Remodelling an antibody Fv against a bacterial PhnB-like domain-containing protein

The target was a bacterial PhnB-like domain-containing protein: MSGKIITAEFTLNGQKFLALDGGPYFHFNEAISMTLECENQQEIDYYWEKLSHVKEAEQCGWVKDQFGLSWQIVPHNMAELLQTEAQMKALMKMKKIVIRELENAGK

The starting binder was an antibody Fv: VH: QVQLQQSGPRLVRPSQTLSLTCAISGDSISKFLVLSSWIRQSPSRGLEWLGRTYGSSSGRNEYAVSVKSRITVNPDTSRNQFTLQLNSVTPEDTALYYCAREFIYLGYHVIFYWGQGTLVTVSS VL: QSALTQPASVSGSPGQSITISCTGTSSDIGGYNYVTWYQQHPDKAPKVLLYYVNRKGSGVSSRFSGSKSGNTASLTISGLQAEDQADYHCSSVASDGRWVFGGGTKLTVL

Predicted starting complex, target first:
């Protein structure tokens, strides 16, 4: 078993978190997810690469990390990018969100 | 372009099982935010949602109360399609059957894609 | 019977405004913003007209608008045109995650 780290502390956007290796007994599901609002495509690409661990979970900006926790990696202005049916349909087909594709679908 | 193509028999005898298939092109059935469902339409009842599958191997499905005892919706991820089975049909099951894809995201729940429809007649 | 109540038919003359009602309960229309309207022409599948109460589908004219108050949703068509002659269906998602539909309204343009 990989038991070298049992408890870890980290900060995300000024919020302190404590992570615990709880063993194999409990599992996350998609009813709860963490949202990362990104300023631009470079930031989306960065977090996508760092957080995505489960290929099958990649959909519409969603990823699942190595702990089974779900994240939504989205542009900060997502509401403005999902105004039309065309934009919604474009998002339905995406894994990682590509801002330019949503902008183009809206025109 | 996403398309839903339906197939299956158009005539089924009472007490038999109605079976329809919906093939998805241009998108994958294995998406947890996109659900696969069956809806039927008759002159007397209008549109009636029958049930859905989440498209995962877990087999999670939800069915309308009116048909729950008789219906199964099965995903086939290897063929990128899903099926409807409705057991013990009666003439009241005569309807135009549609497959559909539901999208759930950020508080939205919408059906954007419909199959072409299959008119199924249940009679002796 | 359908879970949501719509008038069976409505009619209007070109240029008029008409409204189609759709009444449900606090467990569907009243509790959530999943109200969706579909337009259906003869021998065609339903097509999304409005979703999320008032968001327009692709290619939908500004003449169409939606609203809700309490347990009743409304579709309003202003400047009625001959091509608006069709069946109109309302729907919502109930608290148990299931879709519920109205019985449909046949719009006749006189």
């Amino acid at each position: 078993m990989s038991g070298k780290i049992i408890t870890a502390e980290f900060t995300l956007n000024g919020q302190k978190f404590l992570a615990l290796d709880g063993g194999p007994y409990f599992h996350f599901n998609e009813a709860i997810s963490m949202t990362l609002e990104c300023e631009n495509q470079q930031e989306i690409d960065y977090y996508w690469e760092k957080l995505s661990h489960v290929k099958e979970a990649e959909q519409c900006g969603w990823v699942k990390d190595q702990f089974g926790l779900s994240w939504q990696i989205v542009p900060h202005n997502m509401a403005e990018l999902l105004q039309t049916e065309a934009q919604m349909k474009a998002l339905m087909k995406m894994k990682k969100i590509v801002i330019r594709e949503l902008e183009n679908a809206g025109k | 372009q996403v398309q839903l193509q339906q197939s299956g028999p158009r005539l089924v005898r009472p007490s038999q099982t109605l079976s329809l298939t919906c093939a998805i092109s241009g998108d994958s059935i294995s998406k947890f935010l996109v659900l696969s469902s069956w809806i039927r339409q008759s002159p007397s009842r209008g549109l009636e949602w029958l049930g859905r599958t989440y498209g995962s191997s877990s087999g999670r499905n939800e069915y309308a109360v009116s048909v729950k005892s008789r219906i199964t919706v099965n995903p086939d991820t290897s063929r990128n399609q899903f099926t409807l089975q409705l057991n013990s049909v009666t003439p009241e099951d005569t309807a135009l059957y549609y497959c559909a894809r539901e999208f759930i995201y950020l508080g939205y729940h919408v059906i954007f894609y419909w199959g072409q429809g299959t008119l199924v007649t249940v009679s002796s | 019977q359908s879970a949501l109540t719509q008038p069976a038919s409505v009619s209007g003359s070109p240029g008029q405004s008409i409204t189609i009602s759709c009444t449900g309960t606090s467990s569907d229309i009243g509790g959530y913003n999943y109200v969706t309207w579909y337009q259906q022409h003869p021998d065609k599948a339903p097509k999304v007209l409005l979703y999320y109460v008032n968001r327009k589908g692709s290619g939908v004219s500004s003449r169409f608008s939606g609203s809700k108050s309490g347990n009743t949703a409304s579709l309003t068509i202003s400047g009625l045109q001959a091509e608006d002659q069709a069946d109109y269906h309302c729907s919502s998602v109930a608290s148990d995650g299931r879709w519920v539909f109205g019985g449909g309204t046949k719009l006749t343009v006189l």

The site ran from a patch around target Glu30, Gln59, Cys60 and Trp62, past the strand residues Gln72 and Val74, to a partly helical stretch from Met78 to Met92. That stretch mixed methionines and leucines with the charged Glu85 and Lys89.

Binder residues carry H: or L: for the heavy or light chain, and unprefixed residues belong to the target. Numbering is sequential along each chain and follows no antibody scheme. Structures and outcomes were computed, not measured, with each outcome reflecting how a structure prediction model scored the interface. Each trial was compared with the baseline, the best design up to that point.

Trial 1 changed H:Val34 to Phe in CDR-H1 and L:Arg55 to Tyr in CDR-L2. The valine had rested against Met92, and the arginine had hydrogen-bonded to the Leu82 backbone. The pair was predicted to improve binding and became the baseline. H:Phe34 stayed on Met92, while L:Tyr55 lay against Leu82 and Gln83. L:Tyr51 picked up the Leu82 backbone bond and a contact with Thr84, and H:Tyr105 bonded to the Cys60 backbone. The rings may have covered this largely nonpolar surface better, though neither could be credited alone.

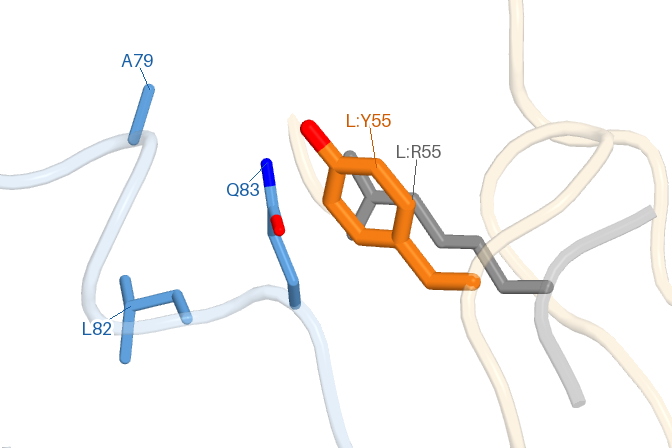
L:Arg55 to Tyr beside Ala79, Leu82 and Gln83, with the old side chain gray, the new one orange and target residues blue. Each close-up shows one of several predicted models, with close polar atoms joined by dashes; the text follows the consensus of the predictions, so the two can differ.

Trial 2 combined H:Phe32 to Met, H:Tyr108 to Phe and L:Gly57 to Phe. In CDR-H1, H:Phe32 had touched Glu30, Ala57, Gln59 and Trp62. H:Tyr108 in CDR-H3 had met Met88, and the CDR-L2 glycine had grazed Glu85. The variant came out far behind in the prediction. The methionine kept only Gln59 and Trp62, neither new phenylalanine settled on the target, and L:Tyr51 lost its Leu82 bond. A ring in place of glycine may have disturbed the light-chain loop, but the three effects could not be separated.

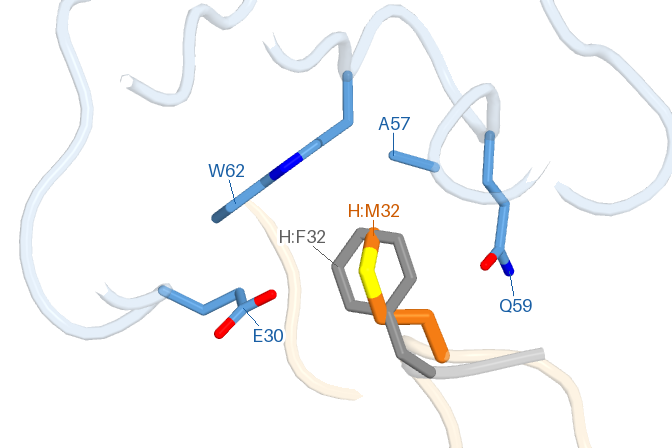
H:Phe32 to Met, with Glu30, Ala57, Gln59 and Trp62.

Trial 3 changed L:Tyr51 to Lys and L:Gly57, at the edge of Glu85, to His. The framework tyrosine had bonded to the backbone of Leu82, Thr84 and Glu85 and leaned on Met88. The predicted effect was negative. The histidine contacted Glu85, but the lysine only brushed Met88, and the backbone bond between L:Lys56 and Glu85 disappeared. A flexible lysine probably could not stand in for a ring that both covered the surface and positioned a hydroxyl.

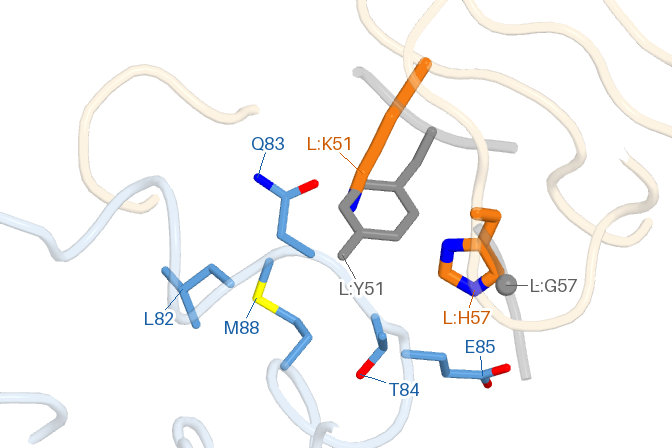
L:Tyr51 to Lys and L:Gly57 to His, with Leu82, Gln83, Thr84, Glu85 and Met88.

Trial 4 took H:Phe103 to Ile and L:Ser58 to Asn. The CDR-H3 ring had sat against Cys60, Leu91 and Met92, and the CDR-L2 serine had bonded to Glu85 through both backbone and side chain. The design was inferior by the score. Isoleucine reached only Met92, which H:Phe112 no longer touched. Asparagine exchanged the side-chain bond to Glu85 for one to the Ala86 backbone. Reduced hydrophobic contact was a plausible cause, as was the altered bonding.

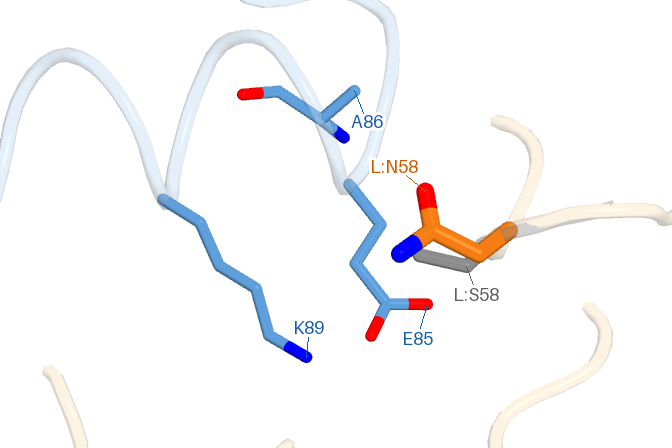
L:Ser58 to Asn, with Glu85, Ala86 and Lys89.

Trial 5 paired H:Phe103 to Thr with H:Tyr105 to Trp. Both CDR-H3 rings had touched Cys60 and Leu91, with the first extending to Met92 and the second to Met78 and Leu82. The pair was computed to be strongly unfavorable. Tryptophan preserved the tyrosine's contacts, including the Cys60 backbone bond, and added Val74, whereas threonine held only Met92. The likelier trouble was a small, polar residue leaving nonpolar surface uncovered.

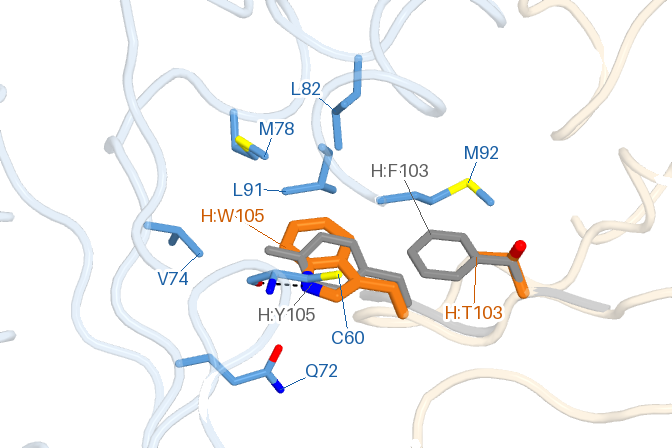
H:Tyr105 to Trp and H:Phe103 to Thr, with Cys60, Val74, Met78, Leu82, Leu91 and Met92.

In trial 6 the replacements were L:Tyr55 to Ser and L:Gly57 to Asn. The tyrosine had covered Leu82 and Gln83, and the glycine had skimmed Glu85. This was predicted to impair binding severely. Asparagine gained a hydrogen bond to Glu85, but serine made no lasting contact, and L:Tyr51 lost its bonds to Leu82 and Thr84. The new bond apparently could not make up for a missing ring, a less accommodating loop, or both.

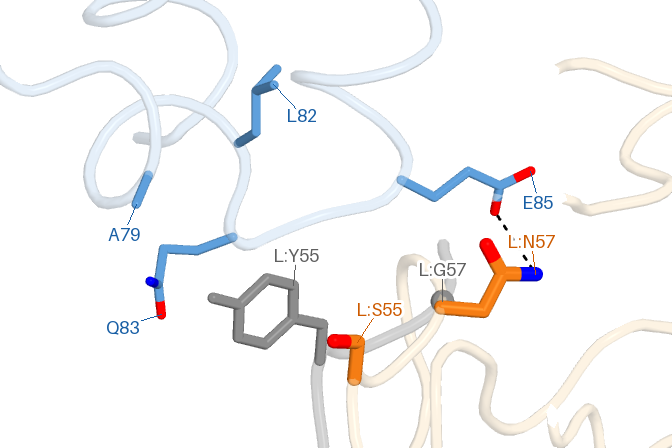
L:Tyr55 to Ser and L:Gly57 to Asn, with Ala79, Leu82, Gln83 and Glu85.

Trial 7 changed H:Leu33 to Asn, H:Phe34 back to Val and H:Tyr108 to Phe. The CDR-H1 leucine had nestled against Gln59, Cys60 and Trp62, while the other two had touched Met92 and Met88, respectively. The result was far inferior by the score. H:Phe108 kept Met88, but the asparagine only bonded to Gln59, and neither H:Val34 nor H:Phe112 held Met92. Thinner hydrophobic cover at both ends of the site probably contributed.

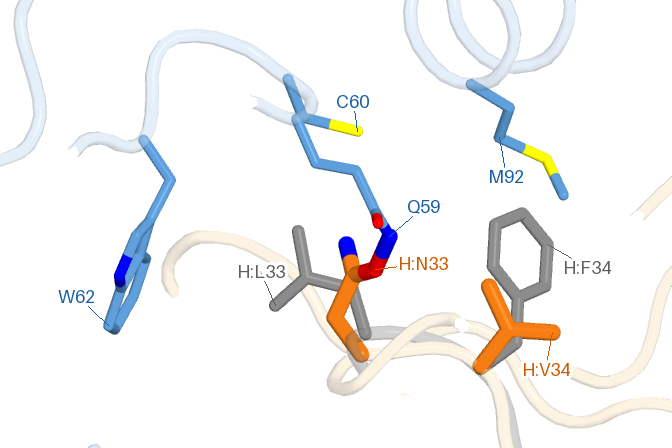
H:Leu33 to Asn and H:Phe34 to Val, with Gln59, Cys60, Trp62 and Met92.

Trial 8 changed H:Lys31 to Tyr and H:Phe103 to Val. The CDR-H1 lysine had lain along Gln59 and bonded to the Met92 backbone, and the ring had bridged Cys60, Leu91 and Met92. The predicted effect was strongly negative. The binder could not be placed reliably on the target, so there were no trustworthy contacts to explain it, although shrinking H:Phe103 had again coincided with a loss.

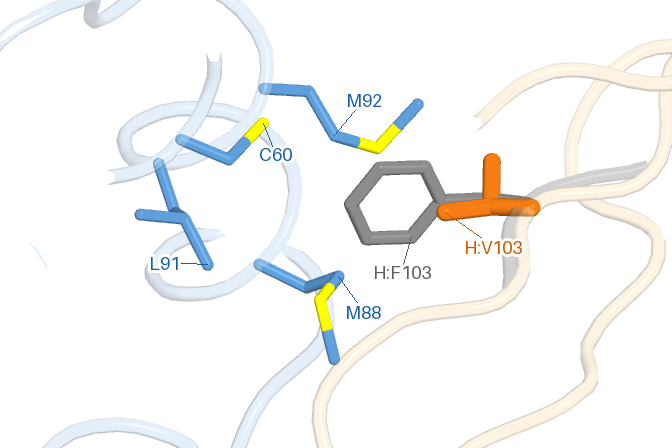
H:Phe103 to Val, with Cys60, Met88, Leu91 and Met92.

Trial 9 took H:Tyr108 to Ile and H:Phe112 to Asn, both in CDR-H3. Each had touched Met88, and H:Phe112 had also spanned Glu85, Lys89 and Met92. The variant fell far behind in the prediction. Isoleucine shifted to Leu82 and H:Val110 picked up Met88, but asparagine retained only Met92. A short amide was presumably a poor substitute for a broad ring lying along the helix.

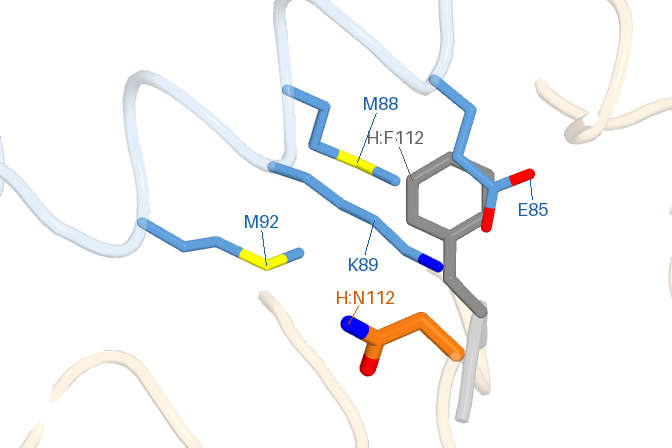
H:Phe112 to Asn, with Glu85, Met88, Lys89 and Met92.

Trial 10 combined H:Phe112 to Tyr with L:Ser58 to Arg. The old residues had converged on Glu85, the ring through its contact with the helix and the serine through hydrogen bonds. The combination was computed to be highly unfavorable, and no dependable arrangement of the complex emerged. An added hydroxyl or a long arginine might have crowded this corner, but that remained a guess.

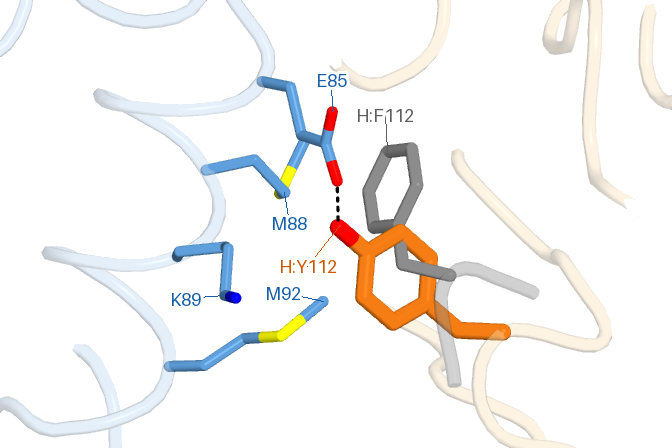
H:Phe112 to Tyr, with Glu85, Met88, Lys89 and Met92.

Trial 11 changed H:Leu106 to Asn and H:Tyr113 to Gln in CDR-H3. The leucine had lightly touched Gln72, Val74 and Met78, and the tyrosine had rested on Lys89. The replacements were predicted to impair binding. Asparagine bonded to Gln72 and glutamine had no stable partner, while H:Tyr105 and L:Tyr51 lost their bonds to the Cys60 and Leu82 backbones. The cost may have come from a shift in how the loop sat, more than from either residue's own contacts.

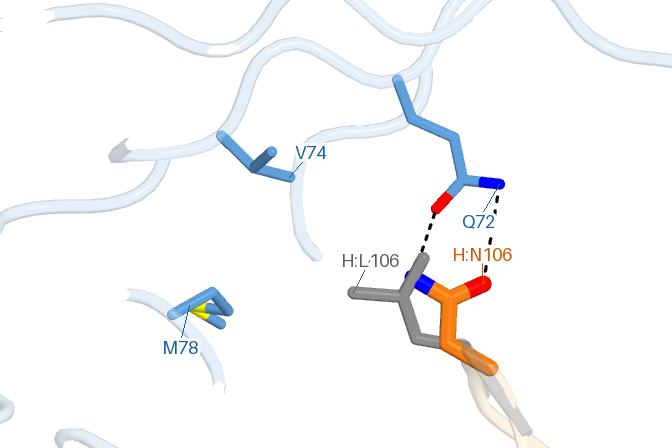
H:Leu106 to Asn, with Gln72, Val74 and Met78.

Trial 12, still built on the trial 1 design, changed H:Ser58 to Glu in CDR-H2 and H:Ile111 to Gln in CDR-H3. Neither old residue had made sustained contact with the target. The variant was superior by the score and became the baseline. The new side chains did not engage the target either, and H:Leu33 lost its backbone bond to Gln59, so the contacts did not explain the gain.

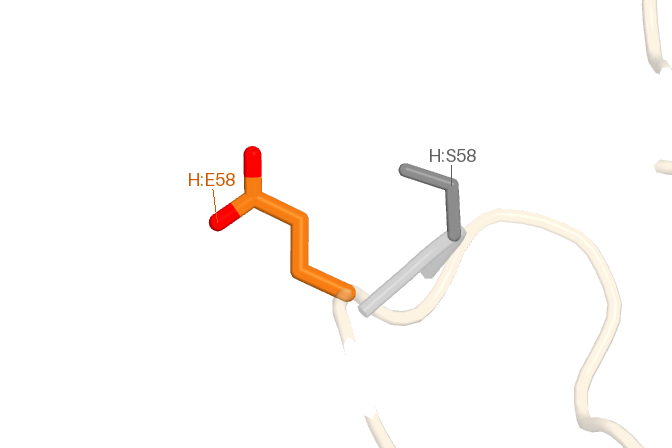
H:Ser58 to Glu, with no target residue near enough to be drawn.

Trial 13 brought together H:Phe32 to Met and H:Tyr105 to Trp. The phenylalanine had touched Glu30, Gln59 and Trp62, and the tyrosine Cys60, Trp62, Met78, Leu82 and Leu91. The pair came out about level in the prediction and was not kept. Methionine retained only Trp62, while tryptophan preserved the Cys60 bond and traded Trp62 for Val74. Unless their effects cancelled, both were tolerable, which suggested that their companion replacements had driven the losses in trials 2 and 5.

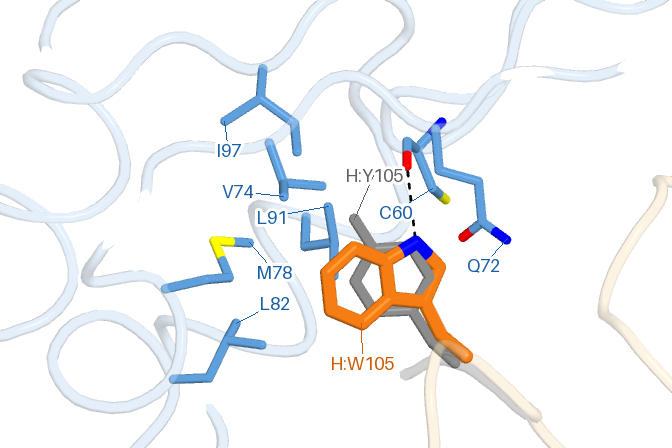
H:Tyr105 to Trp, with Cys60, Gln72, Val74, Met78, Leu82, Leu91 and Ile97.

Trial 14 changed H:Leu33 to Pro and H:Tyr105 to Phe. The leucine had contacted Gln59, Cys60 and Trp62, and the tyrosine had bonded to the Cys60 backbone from its hydrophobic niche. The predicted effect was roughly neutral, and the baseline stood. Proline only grazed Cys60 and Trp62. Phenylalanine gave up the hydrogen bond but stayed against Cys60, Met78, Leu82 and Leu91, implying that the ring mattered more than its hydroxyl.

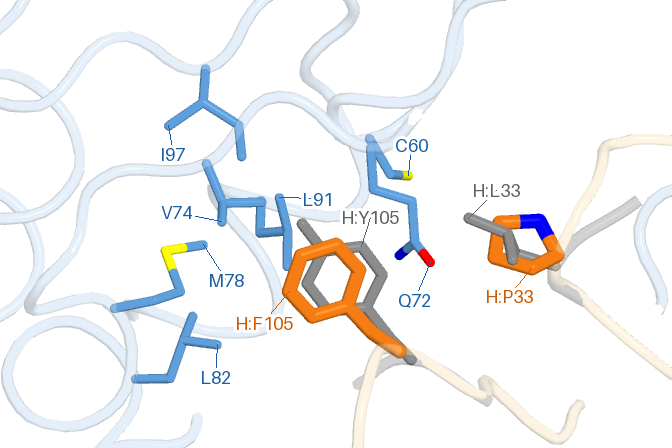
H:Tyr105 to Phe and H:Leu33 to Pro, with Cys60, Met78, Leu82 and Leu91 among the residues drawn.

Trial 15 took H:Lys31 to Gln and H:Phe103 to Trp. In this baseline the lysine had lain on Gln59, and the ring on Cys60, Met88, Leu91 and Met92. The design was greatly inferior by the score. Both new residues kept those partners, and glutamine added a bond to Gln59, but H:Tyr108 lost Leu82, and L:Tyr51 lost its Leu82 bond and its packing against Thr84. The larger indole may have nudged these neighbors away, though losing the lysine could also have mattered.

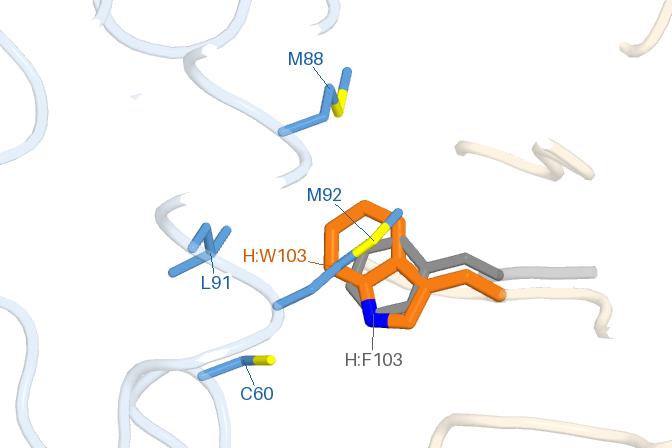
H:Phe103 to Trp, with Cys60, Met88, Leu91 and Met92.

Trial 16 made three CDR-H3 replacements: H:Gly107 to Asp, H:Tyr108 to Phe and H:Tyr113 to Glu. The glycine had lacked a regular partner, H:Tyr108 had touched Leu82 and Met88, and H:Tyr113 had touched Lys89. The set came out ahead in the prediction and became the baseline. H:Phe108 added Ala79, the aspartate stayed off the target, and the glutamate only brushed Lys89 and Met92. A better nonpolar fit or negative charge near Lys89 may have helped. Since H:Phe108 had also appeared in two losing trials, it could not take the credit alone.

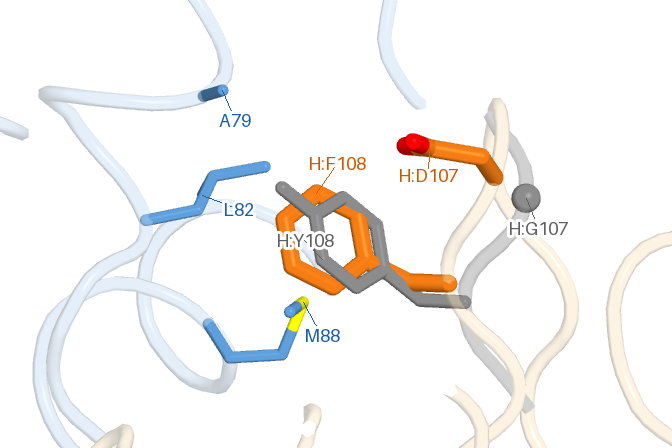
H:Tyr108 to Phe and H:Gly107 to Asp, with Ala79, Leu82 and Met88.

Trial 17 changed H:Leu33 to Pro and L:Tyr55 back to Arg. The leucine had touched Gln59, Cys60 and Trp62, and the tyrosine Leu82 and Gln83. This was predicted to impair binding sharply. Proline held only Cys60. Arginine kept Gln83 and bonded to the Ala79 and Leu82 backbones, while H:Phe108 lost Ala79. Because the proline had been tolerated in trial 14, removing the ring from Leu82 was the likelier cause.

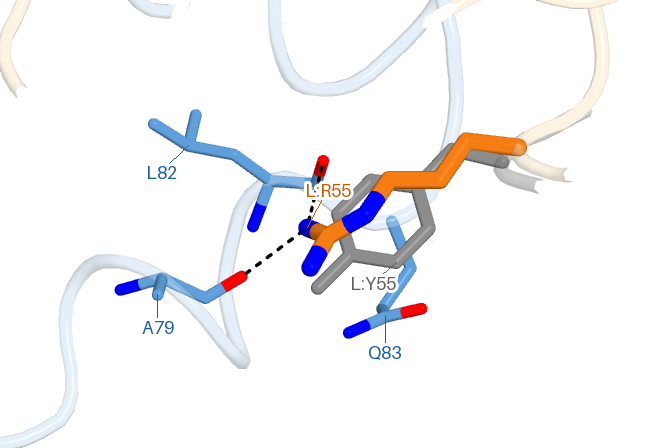
L:Tyr55 to Arg, with Ala79, Leu82 and Gln83.

The best design overall was the one from trial 16: VH: QVQLQQSGPRLVRPSQTLSLTCAISGDSISKFLFLSSWIRQSPSRGLEWLGRTYGSSEGRNEYAVSVKSRITVNPDTSRNQFTLQLNSVTPEDTALYYCAREFIYLDFHVQFEWGQGTLVTVSS VL: QSALTQPASVSGSPGQSITISCTGTSSDIGGYNYVTWYQQHPDKAPKVLLYYVNYKGSGVSSRFSGSKSGNTASLTISGLQAEDQADYHCSSVASDGRWVFGGGTKLTVL

It carried H:Val34 to Phe and L:Arg55 to Tyr from trial 1, H:Ser58 to Glu and H:Ile111 to Gln from trial 12, and H:Gly107 to Asp, H:Tyr108 to Phe and H:Tyr113 to Glu from trial 16. It came out far ahead of the start in the prediction, with a confidently modelled interface.

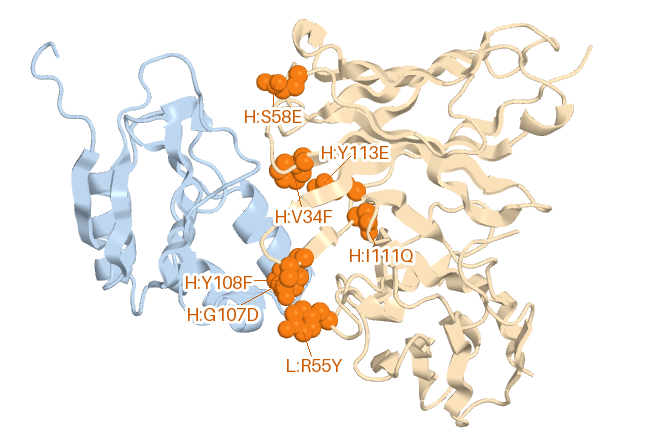
The whole final complex, with the target pale blue, the binder pale orange and side chains that differ from the start as orange spheres.

Against this target, the predictions favored aromatic rings over the methionine- and leucine-rich surface, although no replacement was tested alone. At the center they preferred H:Phe103 against Cys60, Met88, Leu91 and Met92, with H:Phe112 along the helix. The best design flanked these with H:Phe34 on Met92 and H:Phe108 on Ala79, Leu82 and Met88. The H:Tyr105 position appeared to accept Trp or Phe as well, and the contacts of H:Phe32 and H:Leu33 near Trp62 seemed more negotiable. On the light chain, the predictions favored L:Tyr55 over Leu82 and Gln83, L:Tyr51 bonding to the target backbone, and the small L:Gly57 and L:Ser58 beside Glu85. Acidic or polar residues at positions with little target contact accompanied two of the gains.

The predictions argued against shrinking or enlarging H:Phe103, replacing H:Phe112 or either of those light-chain tyrosines, and adding bulk beside Glu85. A new hydrogen bond repeatedly failed to rescue a variant that had given up one of those well-seated rings.